Q: How can a small helical protein cover a surface where greasy side chains lie among charged ones, without burying a polar group that has no partner? The target is a protein adenylyltransferase from an unclassified Methanoregula, possibly just one domain, and the binder has 68 residues.

Target: MNNQPHDLPALFRTPERVTLLSIALTRHACTVQQVAGKTGISKGLASQYLALLEREGLLARRDDRTYRVIPSARTAAIKRILNIDRVMAFFKKPAWALGIGMYGSWAEGTNTEESDLDLWVFVQEPPAGTAVAETERTVSRALSVEVHLLVITREKIDGMKKNDEPFYRLFSRQSITLDGESPEAA

Starting binder: DDDDDKEEIMALAYQVADEVFDDDDDEEYKEFVKAGVKVLSKEKDYSPEALKSIAEQAKEIFKATKQQ

The predicted pose of the binder on its target:
């Protein structure tokens, strides 16, 4: 079994491995049995992949036979890739939006299975009545996660800079643009 | 046939990887980005912005791996 760092493409090689990686890195702890049950792969194969993640320095095996995430810049970066992939599958830029993105824990790669998904949409003007709620509902259903969609106009981003600078700095630091214009770009 | 769309996505992924990784960066991680995007984008339509973000995260992985 290849266990070198340049095997990271192998971790993304199949949808089953991507699912396993997402489960293993999002839960506080996991077991071979939980991963096998959630992915539908054999316990033998799940054991091999979790051992690979341990050898890669992403998980630590505990005496109680659980694997726990090793928090690190590397783990967070891998989670951000997985999160971009998951979100892009179901969150498409609407015709009324200039841009879309995410922020919060999913954008930082610190999300857990309990984390809400914080998305933003950059608009010239707020859309008609139900459009935001319908977008939230569609993505939330598809990902089985509570979605909060922040509507950003130019006025809103300027107001954050002046009146809520701690939130603006956090948002600016963590935000990932998924499609179209960033509210922070000129 | 959606092969043209996949070719466009892969061509963009190569351009983005070359932009994000300097010539001196590890070719192994450039190949990682290319292979990963191929698998992840199989049935998905990524924007240029999403591909750039993926490549930037891959570069962060490379940097963190080198520092370990």
């Amino acid at each position: 079994m290849n266990n070198q760092p340049h095997d990271l493409p192998a971790l993304f090689r199949t949808p089953e491995r991507v699912t396993l990686l997402s489960i293993a890195l999002t839960r506080h702890a996991c077991t071979v049995q939980q991963v096998a049950g959630k992915t539908g792969i054999s316990k033998g194969l799940a054991s091999q992949y979790l051992a690979l993640l341990e050898r890669e320095g992403l998980l630590a095996r505990r005496d109680d036979r659980t694997y726990r995430v090793i928090p690190s810049a590397r783990t967070a970066a891998i989670k951000r890739i997985l999160n971009i992939d998951r979100v892009m599958a179901f969150f498409k830029k609407p015709a009324w939006a200039l841009g879309i993105g995410m922020y919060g824990s999913w954008a930082e790669g610190t999300n857990t299975e309990e984390s809400d998904l914080d998305l933003w949409v950059f608009v010239q003007e707020p859309p008609a009545g139900t459009a935001v709620a319908e977008t939230e509902r569609t993505v939330s259903r598809a990902l089985s996660v509570e979605v909060h969609l922040l509507v950003i106009t130019r006025e809103k981003i300027d107001g954050m800079k002046k009146n809520d600078e701690p939130f603006y700095r956090l948002f600016s630091r963590q935000s990932i643009t998924l499609d179209g214009e960033s509210p922070e770009a000129a | 046939d959606d092969d043209d769309d996949k070719e466009e996505i892969m061509a963009l992924a190569y351009q983005v990887a070359d932009e994000v990784f300097d010539d001196d960066d590890d070719e192994e991680y450039k190949e990682f980005v290319k292979a990963g995007v191929k698998v992840l984008s199989k049935e998905k339509d990524y924007s240029p912005e999403a591909l750039k973000s993926i490549a930037e995260q891959a570069k962060e992985i490379f940097k963190a791996t080198k520092q370990q």

A: It has to match the mixed chemistry, here using its second and third helices and the loop between them. All structures and binding effects that follow come from computation, not measurement. Each mutant is compared with the template, the best binder so far, and mutations always refer to the binder.

Q: Binder Tyr46, in the loop, hydrogen-bonds to target Asp85 and rests against it and Met88. What is the predicted verdict on p.Tyr46His?

A: Strongly detrimental. No reliable binding arrangement emerges. Histidine is shorter and probably cannot both reach the carboxylate and cover the methionine.

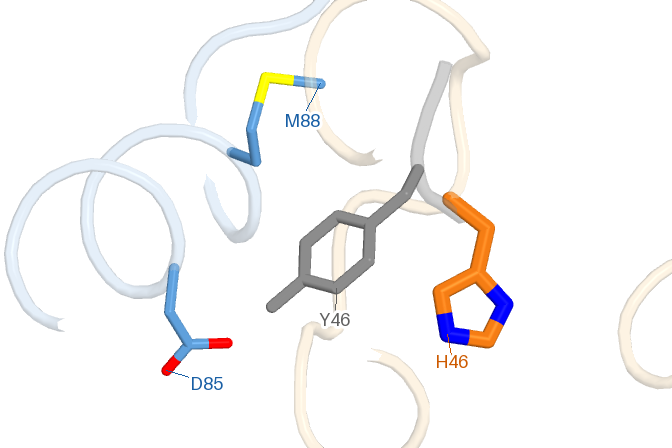
Overlay of p.Tyr46His near target Asp85 and Met88, with the old side chain gray, the new one orange and target residues blue. Only one of the repeated predictions is pictured each time, with dashes for its possible hydrogen bonds; some don't hold up in repeat predictions, and the text doesn't count them.

Q: Ile54, in the third helix, sits against target Ile81 and Ile84. Is p.Ile54Asn predicted to be a better binder?

A: No, a far poorer one, with no dependable placement. An amide among isoleucines likely gives up water without gaining a partner.

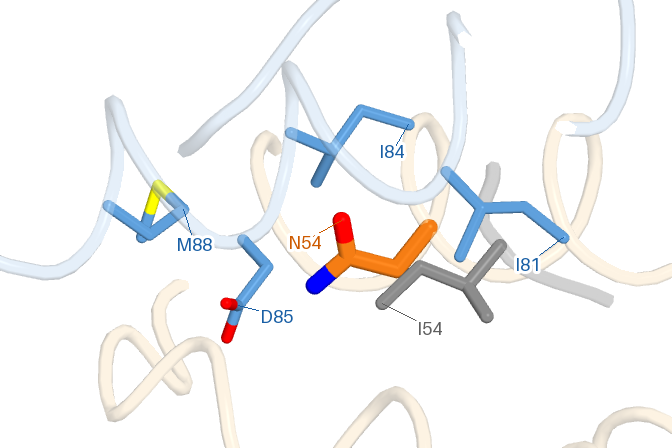
Overlay of p.Ile54Asn near target Ile81 and Ile84.

Q: Ala64, further along that helix, touches target Arg74. Does p.Ala64Glu enhance predicted affinity?

A: No, it is greatly diminished, and the complex is uncertain. Despite the nearby positive charge, this spot may offer mainly arginine's hydrocarbon stem, a poor neighbour for a carboxylate.

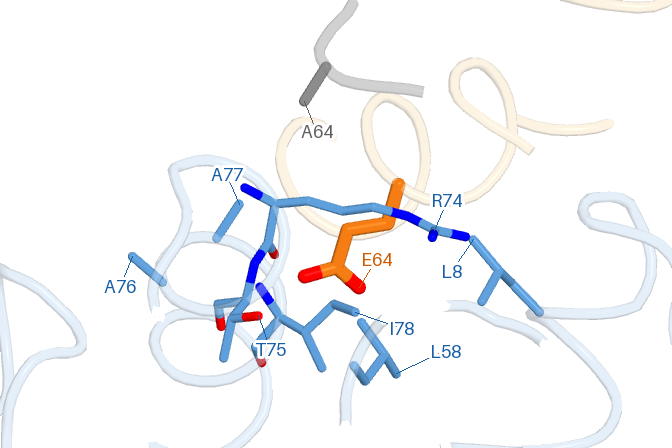
Overlay of p.Ala64Glu near target Arg74, Ala77 and Ile78.

Q: Gln57, also in the third helix, hydrogen-bonds to target Arg80 and lies against it and Ile81. Which label fits the prediction for p.Gln57Trp: beneficial, detrimental or neutral?

A: Detrimental, severely. The binder finds no convincing position. The indole may be too bulky, and it cannot accept arginine's hydrogen bond as the amide does.

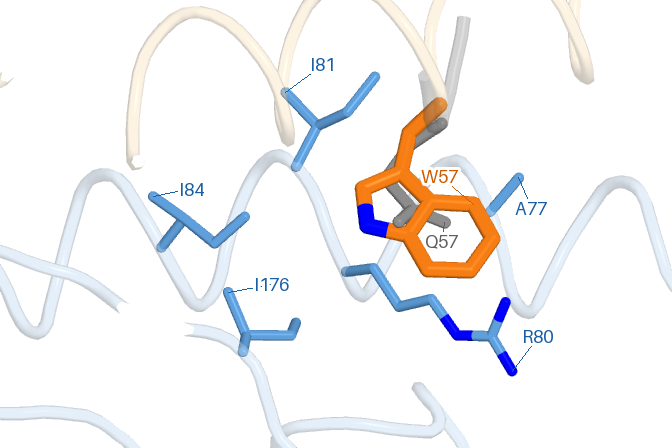
View of p.Gln57Trp with target Arg80 and Ile81.

Q: Glu43, at the end of the second helix, has no consistent target contact. What is the computed verdict on p.Glu43Arg?

A: Beneficial, so this becomes the template. Arg43 forms a salt bridge with target Asp85 and touches Ala89, though it is near the positive Lys92. Binder Lys44 loses its bridge to Asp85, while binder Asp45 gains one to Lys92. Replacing an acid with a base beside Asp85 plausibly explains the gain.

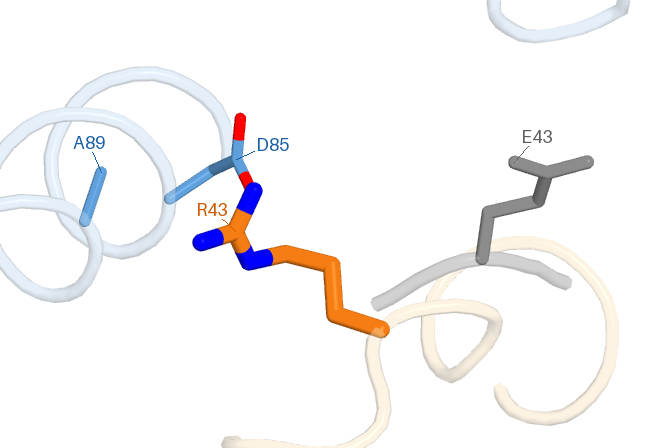
Overlay of p.Glu43Arg near target Asp85 and Ala89.

Q: Gln57 now touches target Ala77 as well as Ile81 and its bonding partner Arg80. Is p.Gln57Ile expected to bind better?

A: No, worse. Isoleucine keeps those neighbours but loses the hydrogen bond. Binder Glu60 gains a salt bridge to Arg80, while binder Leu40, Arg43 and Ala64 each lose some packing. These losses together may outweigh the new bridge.

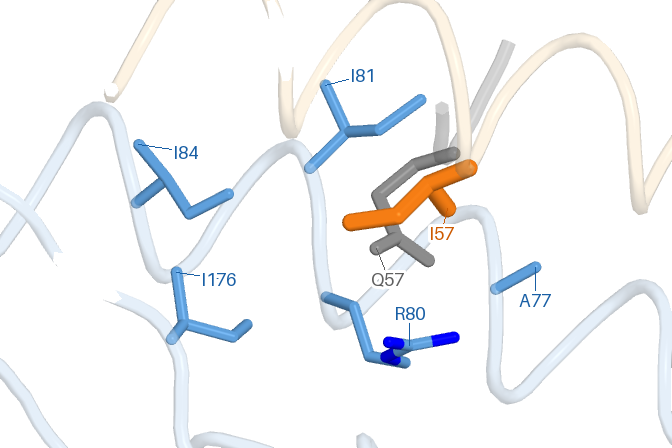
View of p.Gln57Ile with target Ala77, Arg80 and Ile81.

Q: Loop residue Lys44 now lacks a steady partner. Does p.Lys44Gln raise modelled affinity?

A: Yes, and it joins the template. Gln44 hydrogen-bonds to the side chain and backbone of target Asp85 and leans on Met88. Binder Arg43 trades Ala89 for packing against target Val18 and Asp85, and binder Asp45 loses its bridge. A neutral amide probably suits an aspartate already paired with arginine.

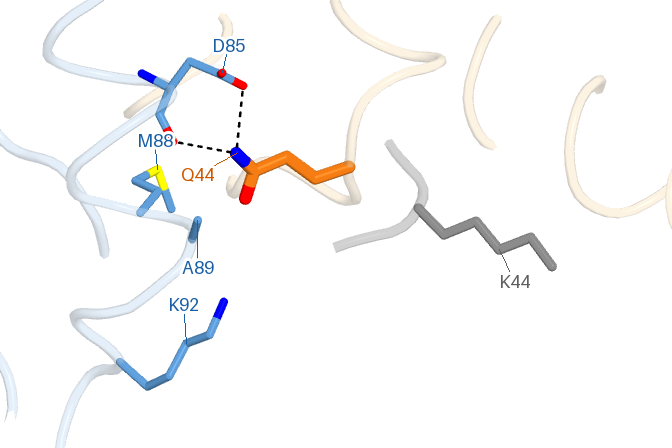
Overlay of p.Lys44Gln near target Asp85 and Met88.

Q: Phe62, in the third helix, makes no lasting target contact. Is p.Phe62Tyr predicted to be beneficial, detrimental or neutral?

A: Neutral, so the template stays. Tyrosine makes no lasting contact either, and its hydroxyl seems to add nothing.

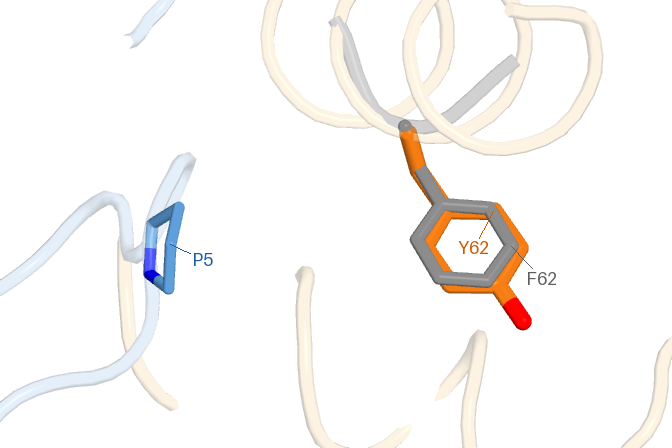
View of p.Phe62Tyr with target Pro5.

Q: Gln44 bonds to target Asp85 and touches Met88. What is the modelled verdict on p.Gln44Ile?

A: Strongly detrimental. Isoleucine rests on target Met88 and Ala89 but cannot hydrogen-bond to Asp85. Greasy contact apparently cannot replace those bonds.

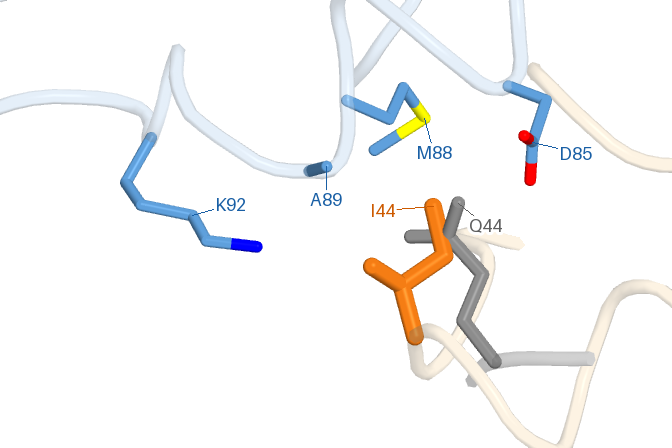
View of p.Gln44Ile with target Asp85, Met88 and Ala89.

Q: In the second helix, Gly36 grazes target Leu8 and Pro9, and Val39 meets Pro9 and Phe12. Ala64 touches target Arg74. Is p.Gly36Val+p.Val39Thr+p.Ala64Leu a better binder by prediction?

A: Yes, and all three are carried forward. Val36 lies against target Phe12. Thr39 hydrogen-bonds to the Phe12 backbone and contacts that residue, Thr14 and Pro15. Leu64 covers target Ala73 and Arg74. Binder Phe32 gains packing on Pro9 and Phe12, while binder Leu40 moves from Phe12 to Val18. Fuller packing and the new bond may both help, but no single mutation can be credited.

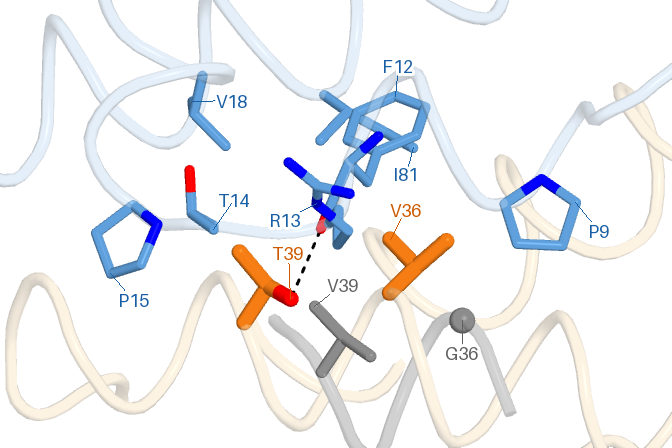
View of p.Gly36Val+p.Val39Thr with target Pro9, Phe12, Thr14 and Pro15.

Q: Ile61, in the third helix, nestles among target Leu8, Arg74, Ala77 and Ile78. Does p.Ile61Val enhance computed affinity?

A: No, it is comparable, and isoleucine stays. Valine loses Arg74 but keeps the hydrophobic neighbours, which probably matter more. Binder Gln44 also gains a bond to the target Ala89 backbone.

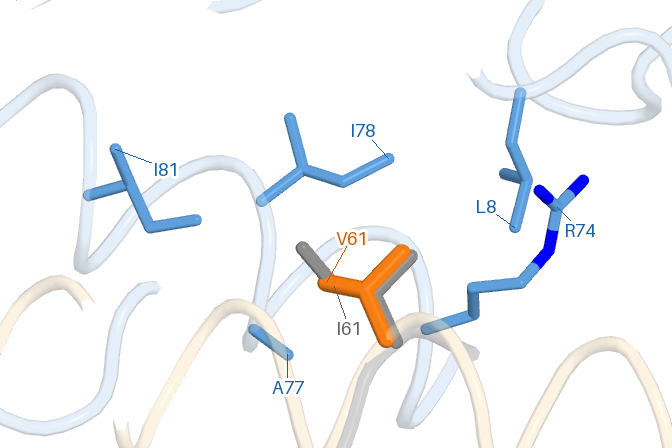
View of p.Ile61Val with target Leu8, Arg74, Ala77 and Ile78.

Q: Loop residue Ser47 hydrogen-bonds to the backbone of target Leu178 and touches Asp179. Which predicted label does p.Ser47Thr earn?

A: Detrimental, by a wide margin, with no trustworthy complex. The hydroxyl survives, so the added methyl may crowd the target's strand or distort the binder's loop.

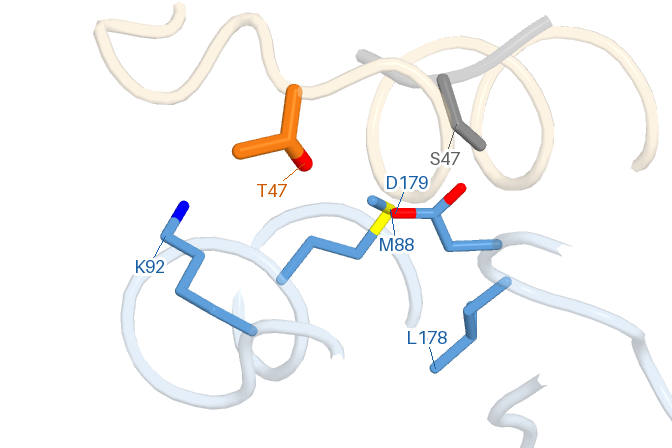
Overlay of p.Ser47Thr near target Leu178 and Asp179.

Q: Gln44 bonds to target Asp85, Ile54 rests on target Ile84, and Gln57 bonds to target Arg80. What is the predicted verdict on p.Gln44Arg+p.Ile54Gln+p.Gln57His?

A: Strongly detrimental, and the binder's placement is unresolved. A polar residue at 54 echoes the asparagine mutant, but any of the three could be responsible.

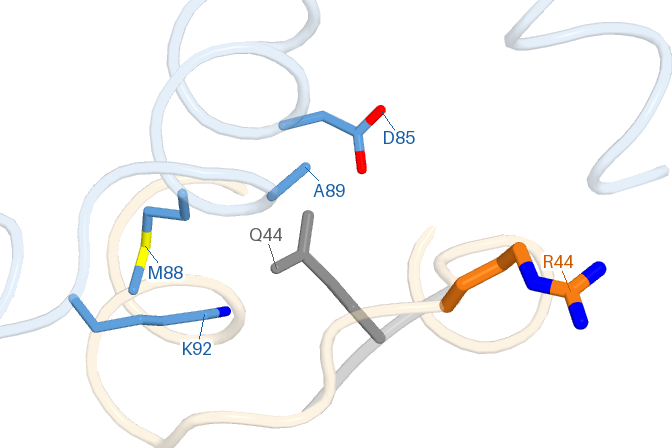
Overlay of p.Gln44Arg near target Asp85 and Met88.

Q: Ser53, in the third helix, brushes target Ile84, Ile176 and Thr177. Gln57 bonds to target Arg80, and Ile61 sits among Leu8, Arg74, Ala77 and Ile78. Should p.Ser53Ala+p.Gln57Ile+p.Ile61Val bind better, according to the predictions?

A: No, they are on par, and the template stands. Ala53 remains marginal, Ile57 packs without the hydrogen bond, and Val61 keeps only target Ala77 and Ile78. Binder Gln68 reaches target His6, while binder Leu40 loses some packing. The contacts do not explain why Ile57 is tolerated now.

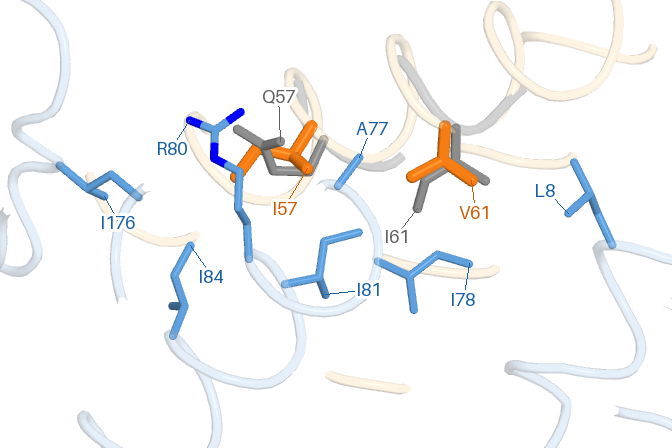
View of p.Gln57Ile+p.Ile61Val with target Ala77, Ile78, Arg80 and Ile81.

Q: Tyr46 engages target Asp85 and Met88, Leu64 covers target Ala73 and Arg74, and the terminal Gln68 just reaches Arg74. Does p.Tyr46Arg+p.Leu64Gln+p.Gln68Met improve expected affinity?

A: No, it falls sharply, with no credible binding arrangement. Losing the tyrosine and making position 64 polar both resemble earlier setbacks, though their effects cannot be separated here.

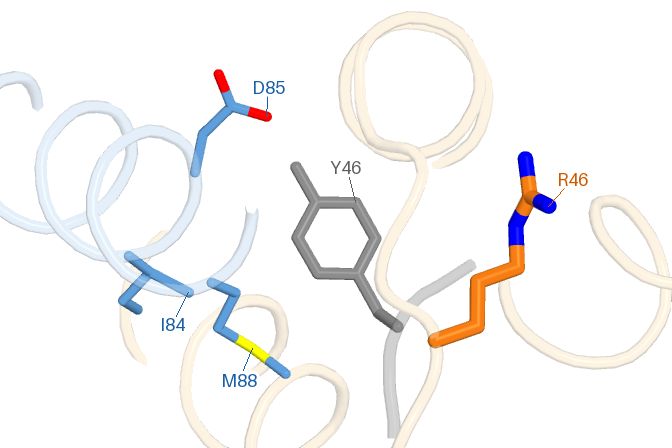
Overlay of p.Tyr46Arg near target Asp85 and Met88.

Q: Leu12, in the first helix, has no steady target contact. Gln57 bonds to target Arg80, and Phe62 skims target Leu8. Is p.Leu12Phe+p.Gln57Ile+p.Phe62Tyr computed to be beneficial, detrimental or neutral?

A: Neutral, and none is kept. Positions 12 and 62 still contribute little contact. Ile57 rests on target Ala77, Arg80 and Ile81, while binder Leu40 loses Ile81. The glutamine's bond seems dispensable in this setting.

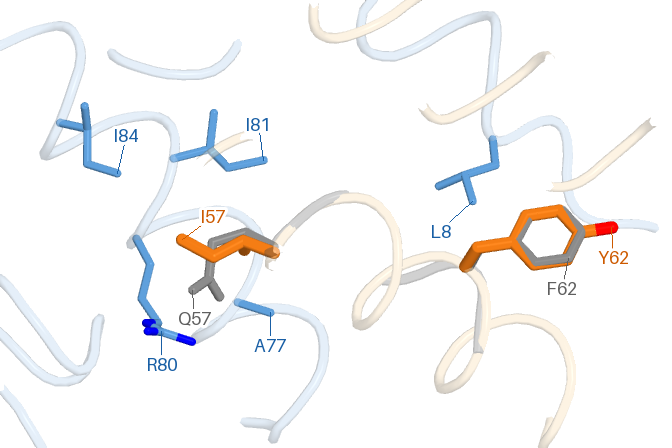
View of p.Gln57Ile+p.Phe62Tyr with target Leu8, Ala77, Arg80 and Ile81.

Q: Arg43 bridges to target Asp85, hydrogen-bonds to Thr19 and the Pro15 backbone, and touches Val18. In the third helix, Glu49 meets target Thr177 and bonds to the Gly180 backbone, near the like-charged Asp179, while Glu60 grazes Ala77 and Arg80. What is the predicted verdict on p.Arg43Met+p.Glu49Asp+p.Glu60Phe?

A: Strongly detrimental, with no reliable complex. Methionine cannot make arginine's polar contacts, a plausible cause, but the other mutations may contribute.

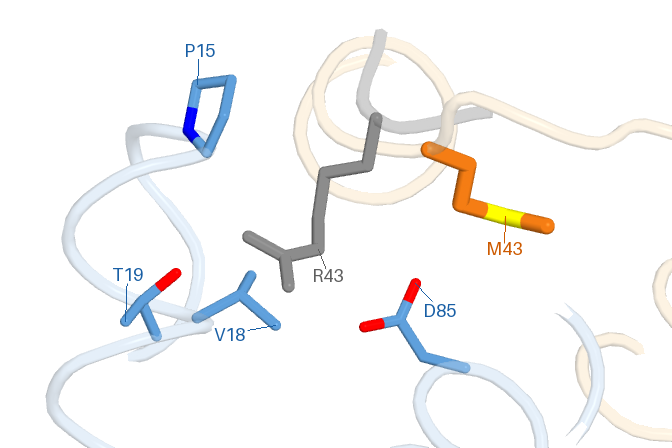
Overlay of p.Arg43Met near target Pro15, Val18, Thr19 and Asp85.

Q: Which design comes out best overall?

A: The one carrying p.Gly36Val+p.Val39Thr+p.Glu43Arg+p.Lys44Gln+p.Ala64Leu. It is predicted to bind far better than the start, with a confidently modelled interface.

Final binder: DDDDDKEEIMALAYQVADEVFDDDDDEEYKEFVKAVVKTLSKRQDYSPEALKSIAEQAKEIFKLTKQQ

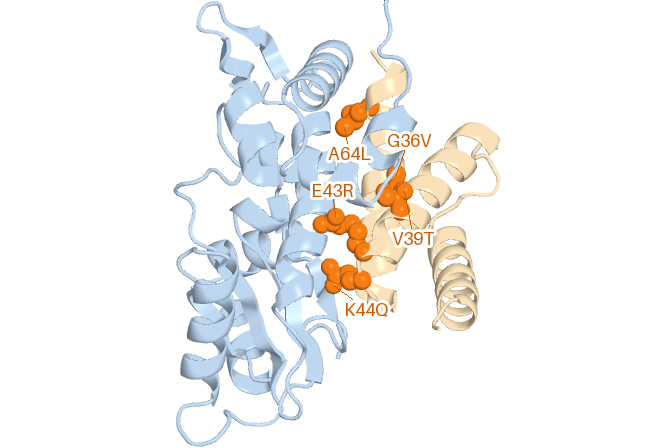
The final complex, with the target pale blue, the binder pale orange and side chains that differ from the start as orange spheres.

Q: What does this target want from a binder?

A: The predictions favor polar partners around target Asp85: arginine at binder position 43, glutamine at 44 and tyrosine at 46, the last two also covering Met88. They favor a small serine at 47 against the backbone of target Leu178.

On either side, they favor hydrophobic packing. Binder Phe32 and Val36 meet target Phe12, with Thr39 bonding to its backbone. Binder Leu40, Ile54, Ile61 and Leu64 cover the target's helical surface, and valine also serves at 61. Support for Val36, Thr39 and Leu64 comes only as a group. At 57, glutamine is the safest choice beside target Arg80, although isoleucine is tolerated in some combinations.

The predictions argue against a polar side chain at 54, an acid at 64, a bulky ring at 57, a greasy residue at 44, histidine in place of Tyr46 and even one extra methyl at 47.